Tuning an antibody against an S4 domain protein

The target is an RNA-binding S4 domain-containing protein from Synechococcales. Its site spans one face of a helix and the neighboring loops and strands, mixing charged side chains with hydrophobic ones.

Target sequence: MAVRFELRPVAELALPAPRPQRDLHTVEASQRLDAVASAGFGLSRNRMATLIREGAVRINWKVVTSPSRELAVGERVQLEGRGELRVEGVSETKRGCWRIHLIRS

The binder is an antibody Fv, with VH and VL each numbered sequentially.

Starting design: VH: EVQLVESGGGLVQPGGSLRLSCAASGFTVSLVRIHWVRQAPGKGLEWVASILLLIDVTSYADSVKGRFTISADTSKNTAYLQMNSLRAEDTAVYYCARAKSGTGGVNIPGQFHYWGQGTLVTVSS VL: DIQMTQSPSSLSASVGDRVTITCRASQSIGDEYLAWYQQKPGKAPKLLIYSASRLQSGVPSRFSGSRSGTDFTLTISSLQPEDFATYYCQQSVLPSSATFGQGTKVELK

Predicted structure:
């Protein structure tokens, strides 16, 4: 079932499946959506960029088609059919890269 | 240079089955969302189904859910619509369609620039 | 689900007339989610306008699109003989699906 933008969380009577969460840590040259999401979902960067351009990716439930969109702490990235990443933390490394803490669910 | 060519339409009895094909050229079918849109004689356009094979995601209109299956075969660069348990109201011209996807990052998802010529499915006893 | 209601269902017009077709969304949607198509008998639909107001390449400049609230408008500033066709609006809020308006048939008076 596709999640629609206008749908709001409402207490549902269906039994929810447990949502396992994984902490993921990655170091990227930038906070670009394609770089961070490829690391978080375990896809190649090129494949991730293709999916973004095709409208399969949302940030905070809004479709984003720019692979270069920079992510910020607190944003949630949804990949159609593959779940969600939440950006928990971002810090700059000594080399000028970005250490990014993600929660995969 | 992008082309979509539908085939497989024909006359079928209610309760029967048909498989439509959408042969693609000028792009790789697994990298693009492919849609089926139908139009009953004298009526408007109705979206039917879509597939994005890259992540194995399919979607269906409620009117066909459980009866139709969209799929794609990368080796033949072709998308398919398997239509089972056909009804008179499924009589339509069936088009495959895709959105314009721009090298360089300008895509308009779900707004269909490319269409095939259509294939007629007639469900009649 | 988002419904798209077109008006009028049909109209008759003369060459040179200004033609306006309206499509109302059942709820607010952004401009980026609205397209307009032209379809001539026996042919596949042709994308005219994407993202509510952007003209597809090769489409004459007499076509334009706009939005006011939940109402989207297609305008043909000076109708030409080749503009006799049926026009559809379509929403694409979910890229995996679509909803079309019921169509507006434009006929020569």
């Amino acid at each position: 079932m596709a999640v629609r933008f206008e749908l709001r969380p409402v207490a549902e009577l269906a039994l929810p499946a447990p949502r396992p969460q994984r902490d993921l840590h990655t170091v990227e040259a930038s906070q670009r959506l394609d770089a961070v999401a490829s690391a978080g979902f375990g896809l190649s960067r090129n494949r991730m960029a293709t999916l973004i351009r095709e409208g399969a990716v949302r940030i905070n439930w809004k479709v984003v088609t720019s692979p270069s969109r920079e992510l910020a702490v607190g944003e949630r990235v949804q990949l159609e059919g593959r779940g969600e990443l939440r950006v928990e933390g971002v810090s700059e490394t000594k080399r000028g890269c970005w250490r990014i803490h993600l929660i995969r669910s | 240079e992008v082309q979509l060519v539908e085939s497989g339409g024909g006359l079928v009895q209610p309760g029967g089955s048909l498989r439509l094909s959408c042969a693609a050229s000028g792009f790789t079918v697994s990298l693009v969302r492919i849609h089926w849109v139908r139009q009953a004689p004298g009526k408007g356009l109705e979206w039917v189904a879509s597939i994005l094979l890259l992540i194995d995601v399919t979607s269906y209109a409620d009117s066909v859910k459980g009866r139709f299956t969209i799929s794609a075969d990368t080796s033949k660069n072709t998308a398919y619509l398997q239509m089972n348990s056909l009804r008179a109201e499924d009589t339509a011209v069936y088009y495959c369609a895709r959105a314009k996807s721009g090298t360089g990052g300008v895509n308009i998802p779900g707004q269909f620039h490319y269409w095939g010529q259509g294939t007629l499915v007639t469900v009649s006893s | 689900d988002i419904q798209m209601t077109q008006s009028p269902s049909s109209l008759s017009a003369s060459v040179g007339d200004r033609v306006t077709i309206t499509c109302r969304a059942s709820q607010s949607i952004g401009d980026e989610y609205l397209a307009w198509y032209q379809q001539k008998p026996g042919k596949a639909p042709k994308l005219l306008i994407y993202s509510a107001s952007r003209l597809q390449s090769g489409v004459p400049s007499r076509f334009s699109g706009s939005r006011s609230g939940t109402d989207f408008t297609l305008t043909i500033s000076s109708l030409q003989p080749e503009d006799f066709a049926t026009y559809y609006c379509q929403q694409s809020v979910l890229p995996s699906s679509a909803t079309f308006g019921q169509g507006t048939k434009v006929e020569l008076k």

Every structure and binding outcome here is a computational prediction, not a measurement. Each design is built on the best so far, the baseline, and compared with it. At the outset, VH CDR-H2 lies against the target's helix around Leu51, while CDR-H3 and VL CDR-L3 reach the loops bearing Gly55, Val63 and Thr65.

The first design is VH Leu52→Asn/VL Val93→Thr. Leu52 packs against target Leu51, and Val93 grazes target Arg58 and Val63. It ranks far lower, with no reliable binding arrangement. A polar amide is probably a poor partner for Leu51, though the VL mutation may share the blame.

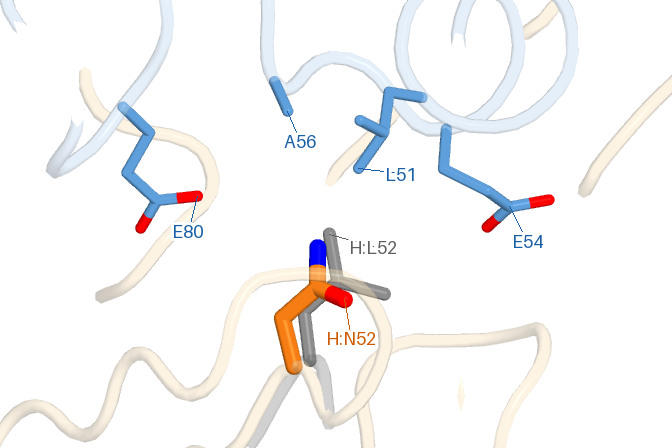
VH Leu52→Asn near target Leu51, Glu54, Ala56 and Glu80, with the old side chain gray, the new one orange and the target blue. In every panel, a dashed line is a polar contact in that particular model; some don't hold up in repeat predictions, and the text doesn't count them.

In VH Val32→Thr/Ile34→Met, the valine brushes target Glu54 and the isoleucine has no consistent contact. Predicted binding is essentially unchanged, so the baseline stays. The new residues are just as peripheral. Elsewhere, VL Glu32 gains a salt bridge to target Lys62 and VH Ile55 loses a backbone hydrogen bond to target Arg82, changes that may offset each other.

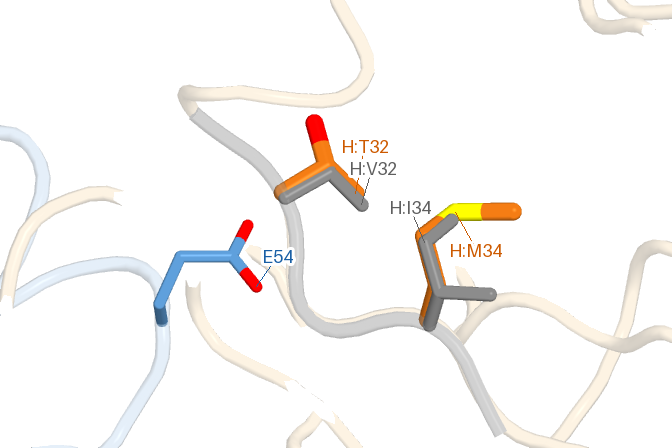
VH Val32→Thr/Ile34→Met with target Glu54.

VH Leu54→Trp/Ile55→Trp enlarges adjacent CDR-H2 residues. Leu54 rests on target Arg47, Thr50 and Leu51, while Ile55 meets Leu51, Glu80 and Arg82. The modelled interface deteriorates sharply, leaving no trustworthy placement for the antibody. Two indole rings are probably more than this close-fitting patch can hold.

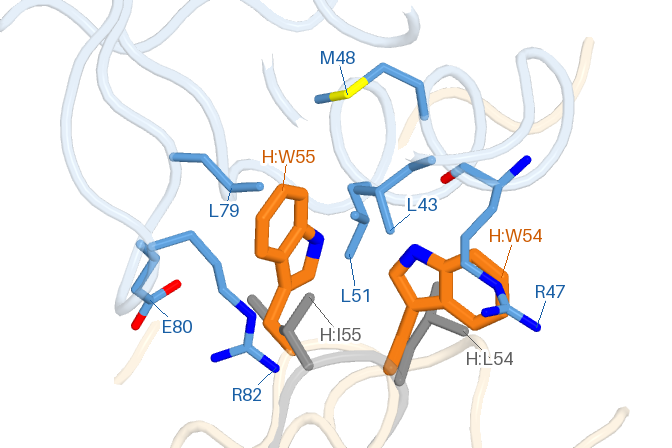
VH Leu54→Trp/Ile55→Trp overlaid on the baseline pose, near target Arg47, Leu51, Glu80 and Arg82.

Next comes VH Asn107→Trp/VL Gln27→Tyr. Asn107 lies against target Arg53 and hydrogen-bonds to its backbone, whereas Gln27 makes no lasting contact. The pair is computed to be unfavorable. Trp107 still leans on Arg53 but lacks the hydrogen bond, a plausible cost given that Tyr27 stays off the target.

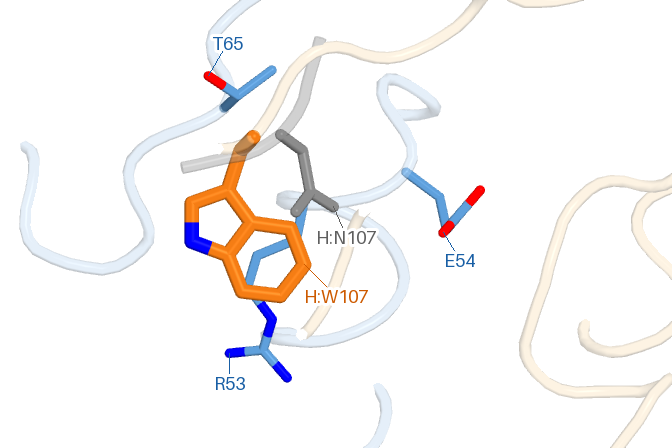
VH Asn107→Trp with target Arg53, Glu54 and Thr65.

VH Ile55→Tyr/Asp56→Glu replaces the isoleucine beside target Leu51, Glu80 and Arg82, along with an aspartate that skims Arg82. This is predicted to weaken binding greatly, and no dependable pose emerges. Crowding by an aromatic ring at position 55 is again a likely cause, although Glu56 is not tested alone.

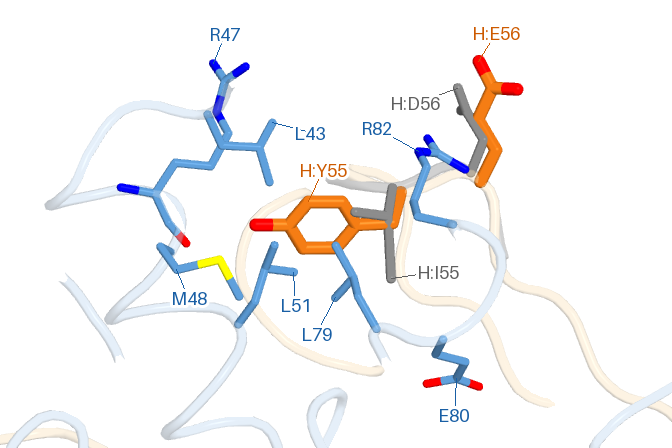
VH Ile55→Tyr/Asp56→Glu overlaid on the baseline pose, near target Arg47, Leu51, Glu80 and Arg82.

VH Arg33→Ile/Ile55→Trp changes the same isoleucine together with an arginine that forms a salt bridge to target Glu80 and a backbone hydrogen bond with target Glu54. The design ranks far lower, without a credible docking position. Removing the positive charge and adding bulk beside target Leu51 could each be responsible.

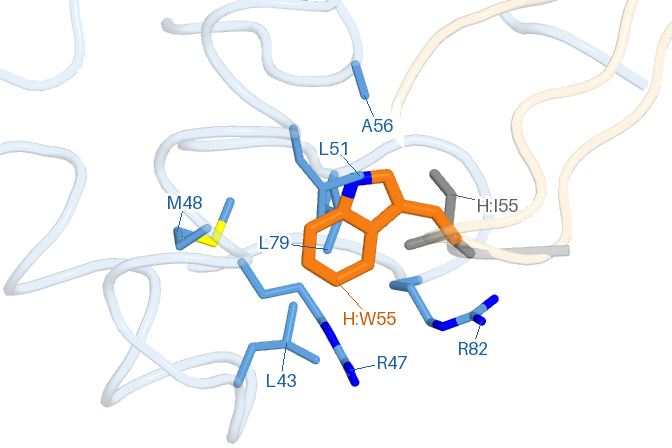
VH Ile55→Trp overlaid on the baseline pose, near target Leu51, Leu79 and Arg82.

VL Val93→Phe is a single mutation in CDR-L3, where the valine just reaches target Arg58 and Val63. It ranks about level, and the baseline is kept. Position 93 now makes a backbone hydrogen bond with Arg58, and VL Glu32 pairs with target Lys62. The ring itself finds no packing partner, which may explain the lack of gain.

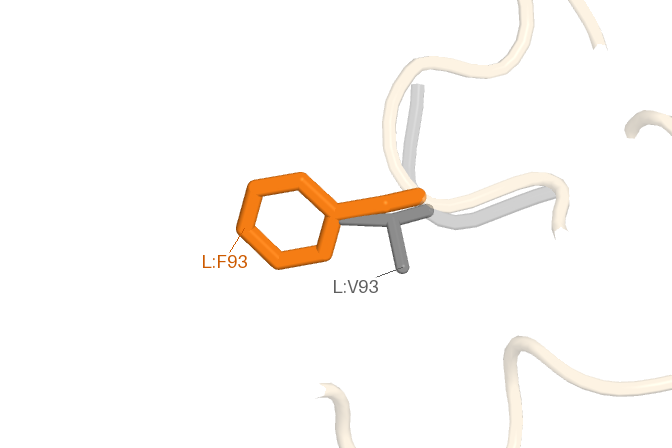
VL Val93→Phe, with no target residue near enough to be drawn.

VH Leu31→Glu/VL Leu94→Ser swaps out leucines at the rim, the first lightly touching target Thr50 and Glu54, the second target Arg58. The pair is predicted to strengthen binding and becomes the baseline. Glu31 settles against Thr50, while Ser94 remains marginal. VL Val93 also has a backbone hydrogen bond to Arg58 in this model. Polar side chains may suit these edges better, but the credit cannot be divided.

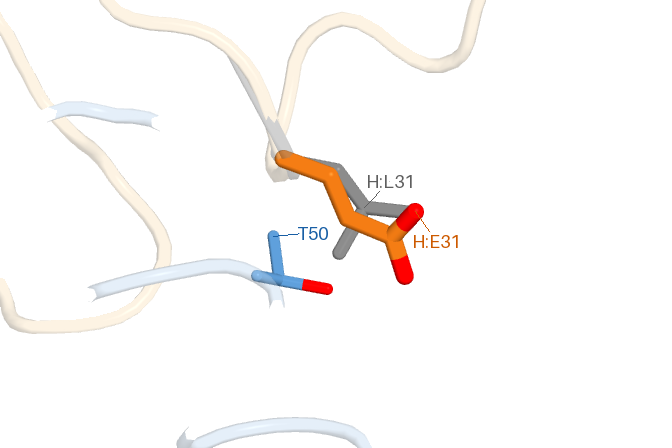
VH Leu31→Glu with target Thr50.

VH Ile55→Val/Ser101→Trp shortens the side chain that meets target Leu51, Glu80 and Arg82, and enlarges a serine that grazes target Glu54. The modelled interface deteriorates. Val55 keeps Leu51 and Arg82 but loses Glu80, Trp101 finds no stable contact, and the VL Val93 hydrogen bond disappears. Alongside the aromatic variants, this suggests isoleucine is about the size that position 55 needs.

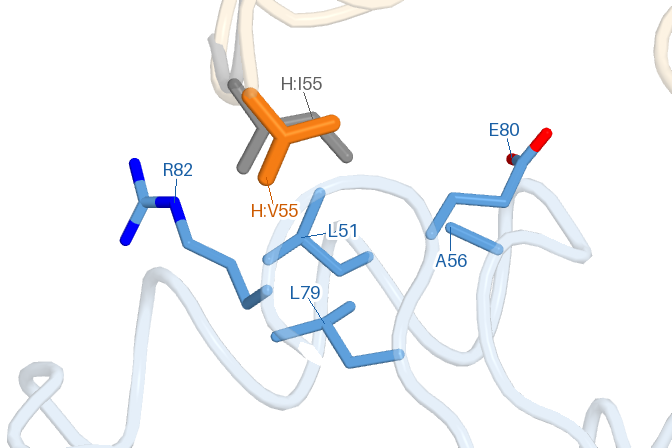
VH Ile55→Val with target Leu51, Glu80 and Arg82.

In VL Tyr33→Ile/Ser96→Thr, the tyrosine brushes target Lys62 and Val63, and the serine brushes target Glu80. The result ranks lower. Ile33 has no regular contact, Thr96 stays marginal, and the VL Val93 hydrogen bond is again missing. These small changes do not clearly explain the drop.

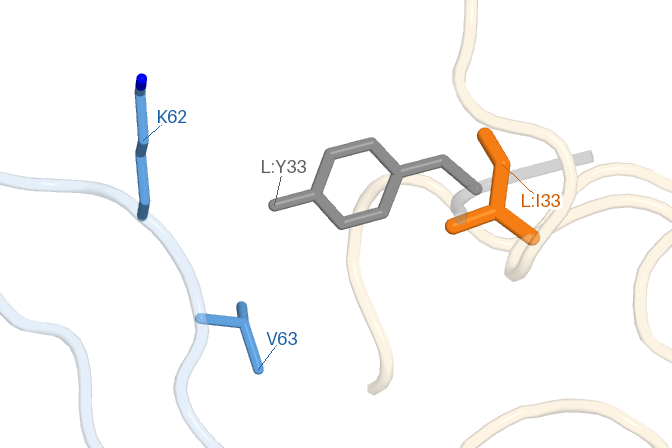
VL Tyr33→Ile with target Lys62 and Val63.

VH Glu31→Asp/Arg33→Ala trims the glutamate resting on target Thr50 and the arginine that engages target Glu54 and Glu80. The combination is computed to be strongly unfavorable, and the antibody has no well-defined position. Both designs lacking Arg33 fare this way, pointing to its salt bridge as an anchor, though each carries a second mutation.

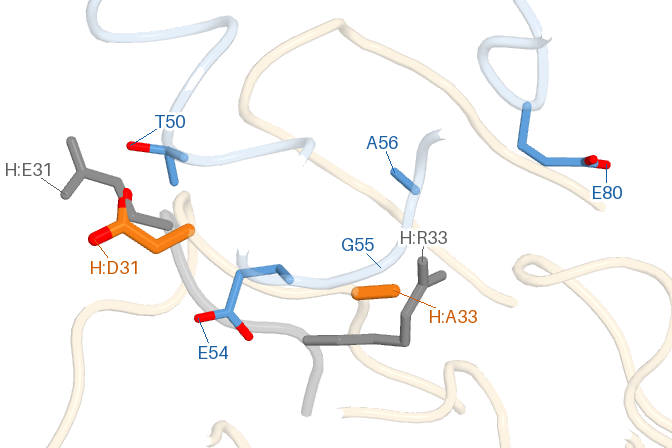
VH Glu31→Asp/Arg33→Ala with target Thr50, Glu54 and Glu80.

VH Leu54→Glu puts a charge where leucine covers target Arg47, Thr50 and Leu51. It is predicted to weaken binding. The glutamate forms a salt bridge with Arg47 and still touches Leu51, but the Thr50 contact goes, as does the hydrogen bond between VH Ile55 and target Arg82. An exposed ion pair apparently cannot repay the lost fit.

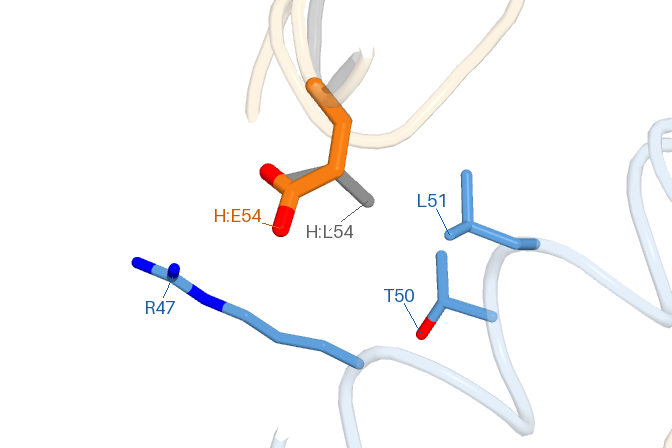
VH Leu54→Glu with target Arg47, Thr50 and Leu51.

VH Leu54→Ile/VL Ser96→Ile exchanges that leucine for its isomer and replaces the serine bordering target Glu80. This design ranks lower. Ile54 holds target Arg47 and Leu51 but also misses Thr50, Ile96 remains peripheral, and the VL Val93 hydrogen bond is lost. Leucine's shape seems to matter beyond its hydrophobicity, although branching at VL position 96 could contribute.

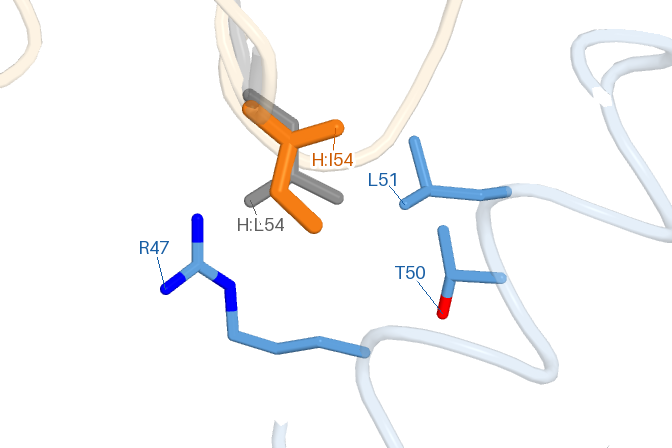
VH Leu54→Ile with target Arg47, Thr50 and Leu51.

VL Tyr33→Met changes only the tyrosine at the edge of target Lys62 and Val63. The mutation is computed to be favorable and is carried forward. Met33 has no persistent target contact and the VL Val93 hydrogen bond vanishes, so contacts do not account for the gain. The Ile33 design lost the same interactions, suggesting that its trouble lay in isoleucine's shape or in Thr96.

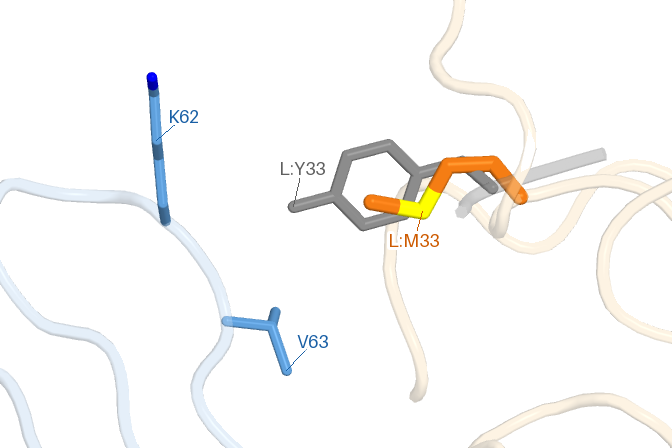
VL Tyr33→Met with target Lys62 and Val63.

VH Pro109→Val/Gly110→Phe alters CDR-H3, where the proline sits against target Glu54, Gly55 and Thr65 and the glycine makes no steady contact. The modelled interface improves, making this the baseline. Val109 keeps only Thr65, but Phe110 packs against target Val63. VH Gly102 gains a backbone-to-backbone hydrogen bond with target Arg53, and VH Glu31 renews its contact with Thr50. The pair probably reshapes the loop while adding hydrophobic contact.

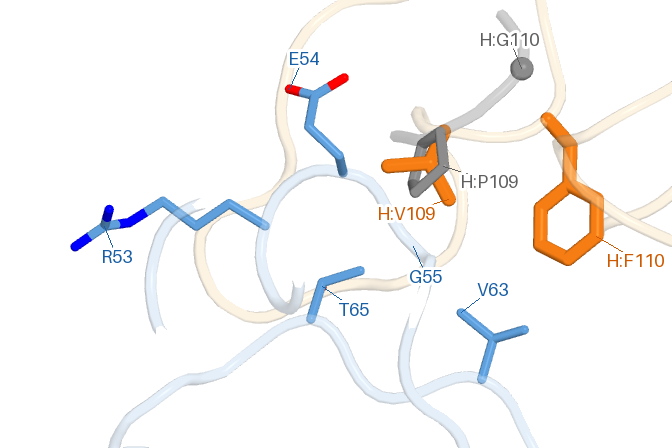
VH Pro109→Val/Gly110→Phe with target Arg53, Glu54, Gly55, Val63 and Thr65.

This last design is the best overall, ranking far higher than the start, with a confidently predicted interface. It carries VH Leu31→Glu/Pro109→Val/Gly110→Phe and VL Tyr33→Met/Leu94→Ser.

Final design: VH: EVQLVESGGGLVQPGGSLRLSCAASGFTVSEVRIHWVRQAPGKGLEWVASILLLIDVTSYADSVKGRFTISADTSKNTAYLQMNSLRAEDTAVYYCARAKSGTGGVNIVFQFHYWGQGTLVTVSS VL: DIQMTQSPSSLSASVGDRVTITCRASQSIGDEMLAWYQQKPGKAPKLLIYSASRLQSGVPSRFSGSRSGTDFTLTISSLQPEDFATYYCQQSVSPSSATFGQGTKVELK

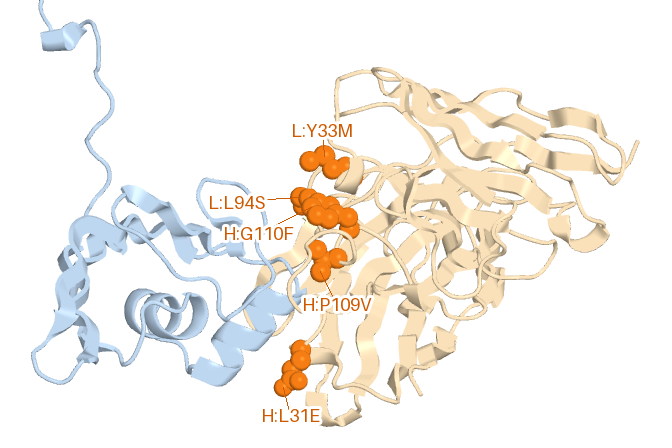
The final complex, with the target pale blue, the binder pale orange and the mutated side chains as orange spheres.

For this target, the predictions favor medium-sized aliphatic side chains around its Leu51, supplied by VH Leu52, Leu54 and Ile55, and a positive charge facing its Glu80, supplied by VH Arg33. Target Val63 takes hydrophobic contact from VH Val106, VH Phe110 and VL Pro95, with VH Val109 against neighboring Thr65. Target Arg53 and Glu54 offer hydrogen bonds, met by the VH Gly102 backbone and VH Ser101. At the rim, the models favor polar VH Glu31 and VL Ser94 as a pair, and methionine at VL position 33.

The same predictions argue against aromatic bulk at VH positions 54 and 55, polar replacements for the CDR-H2 leucines, and removing VH Arg33, though most of that evidence comes from paired mutations. They also discourage giving up close packing on the helix for a new salt bridge.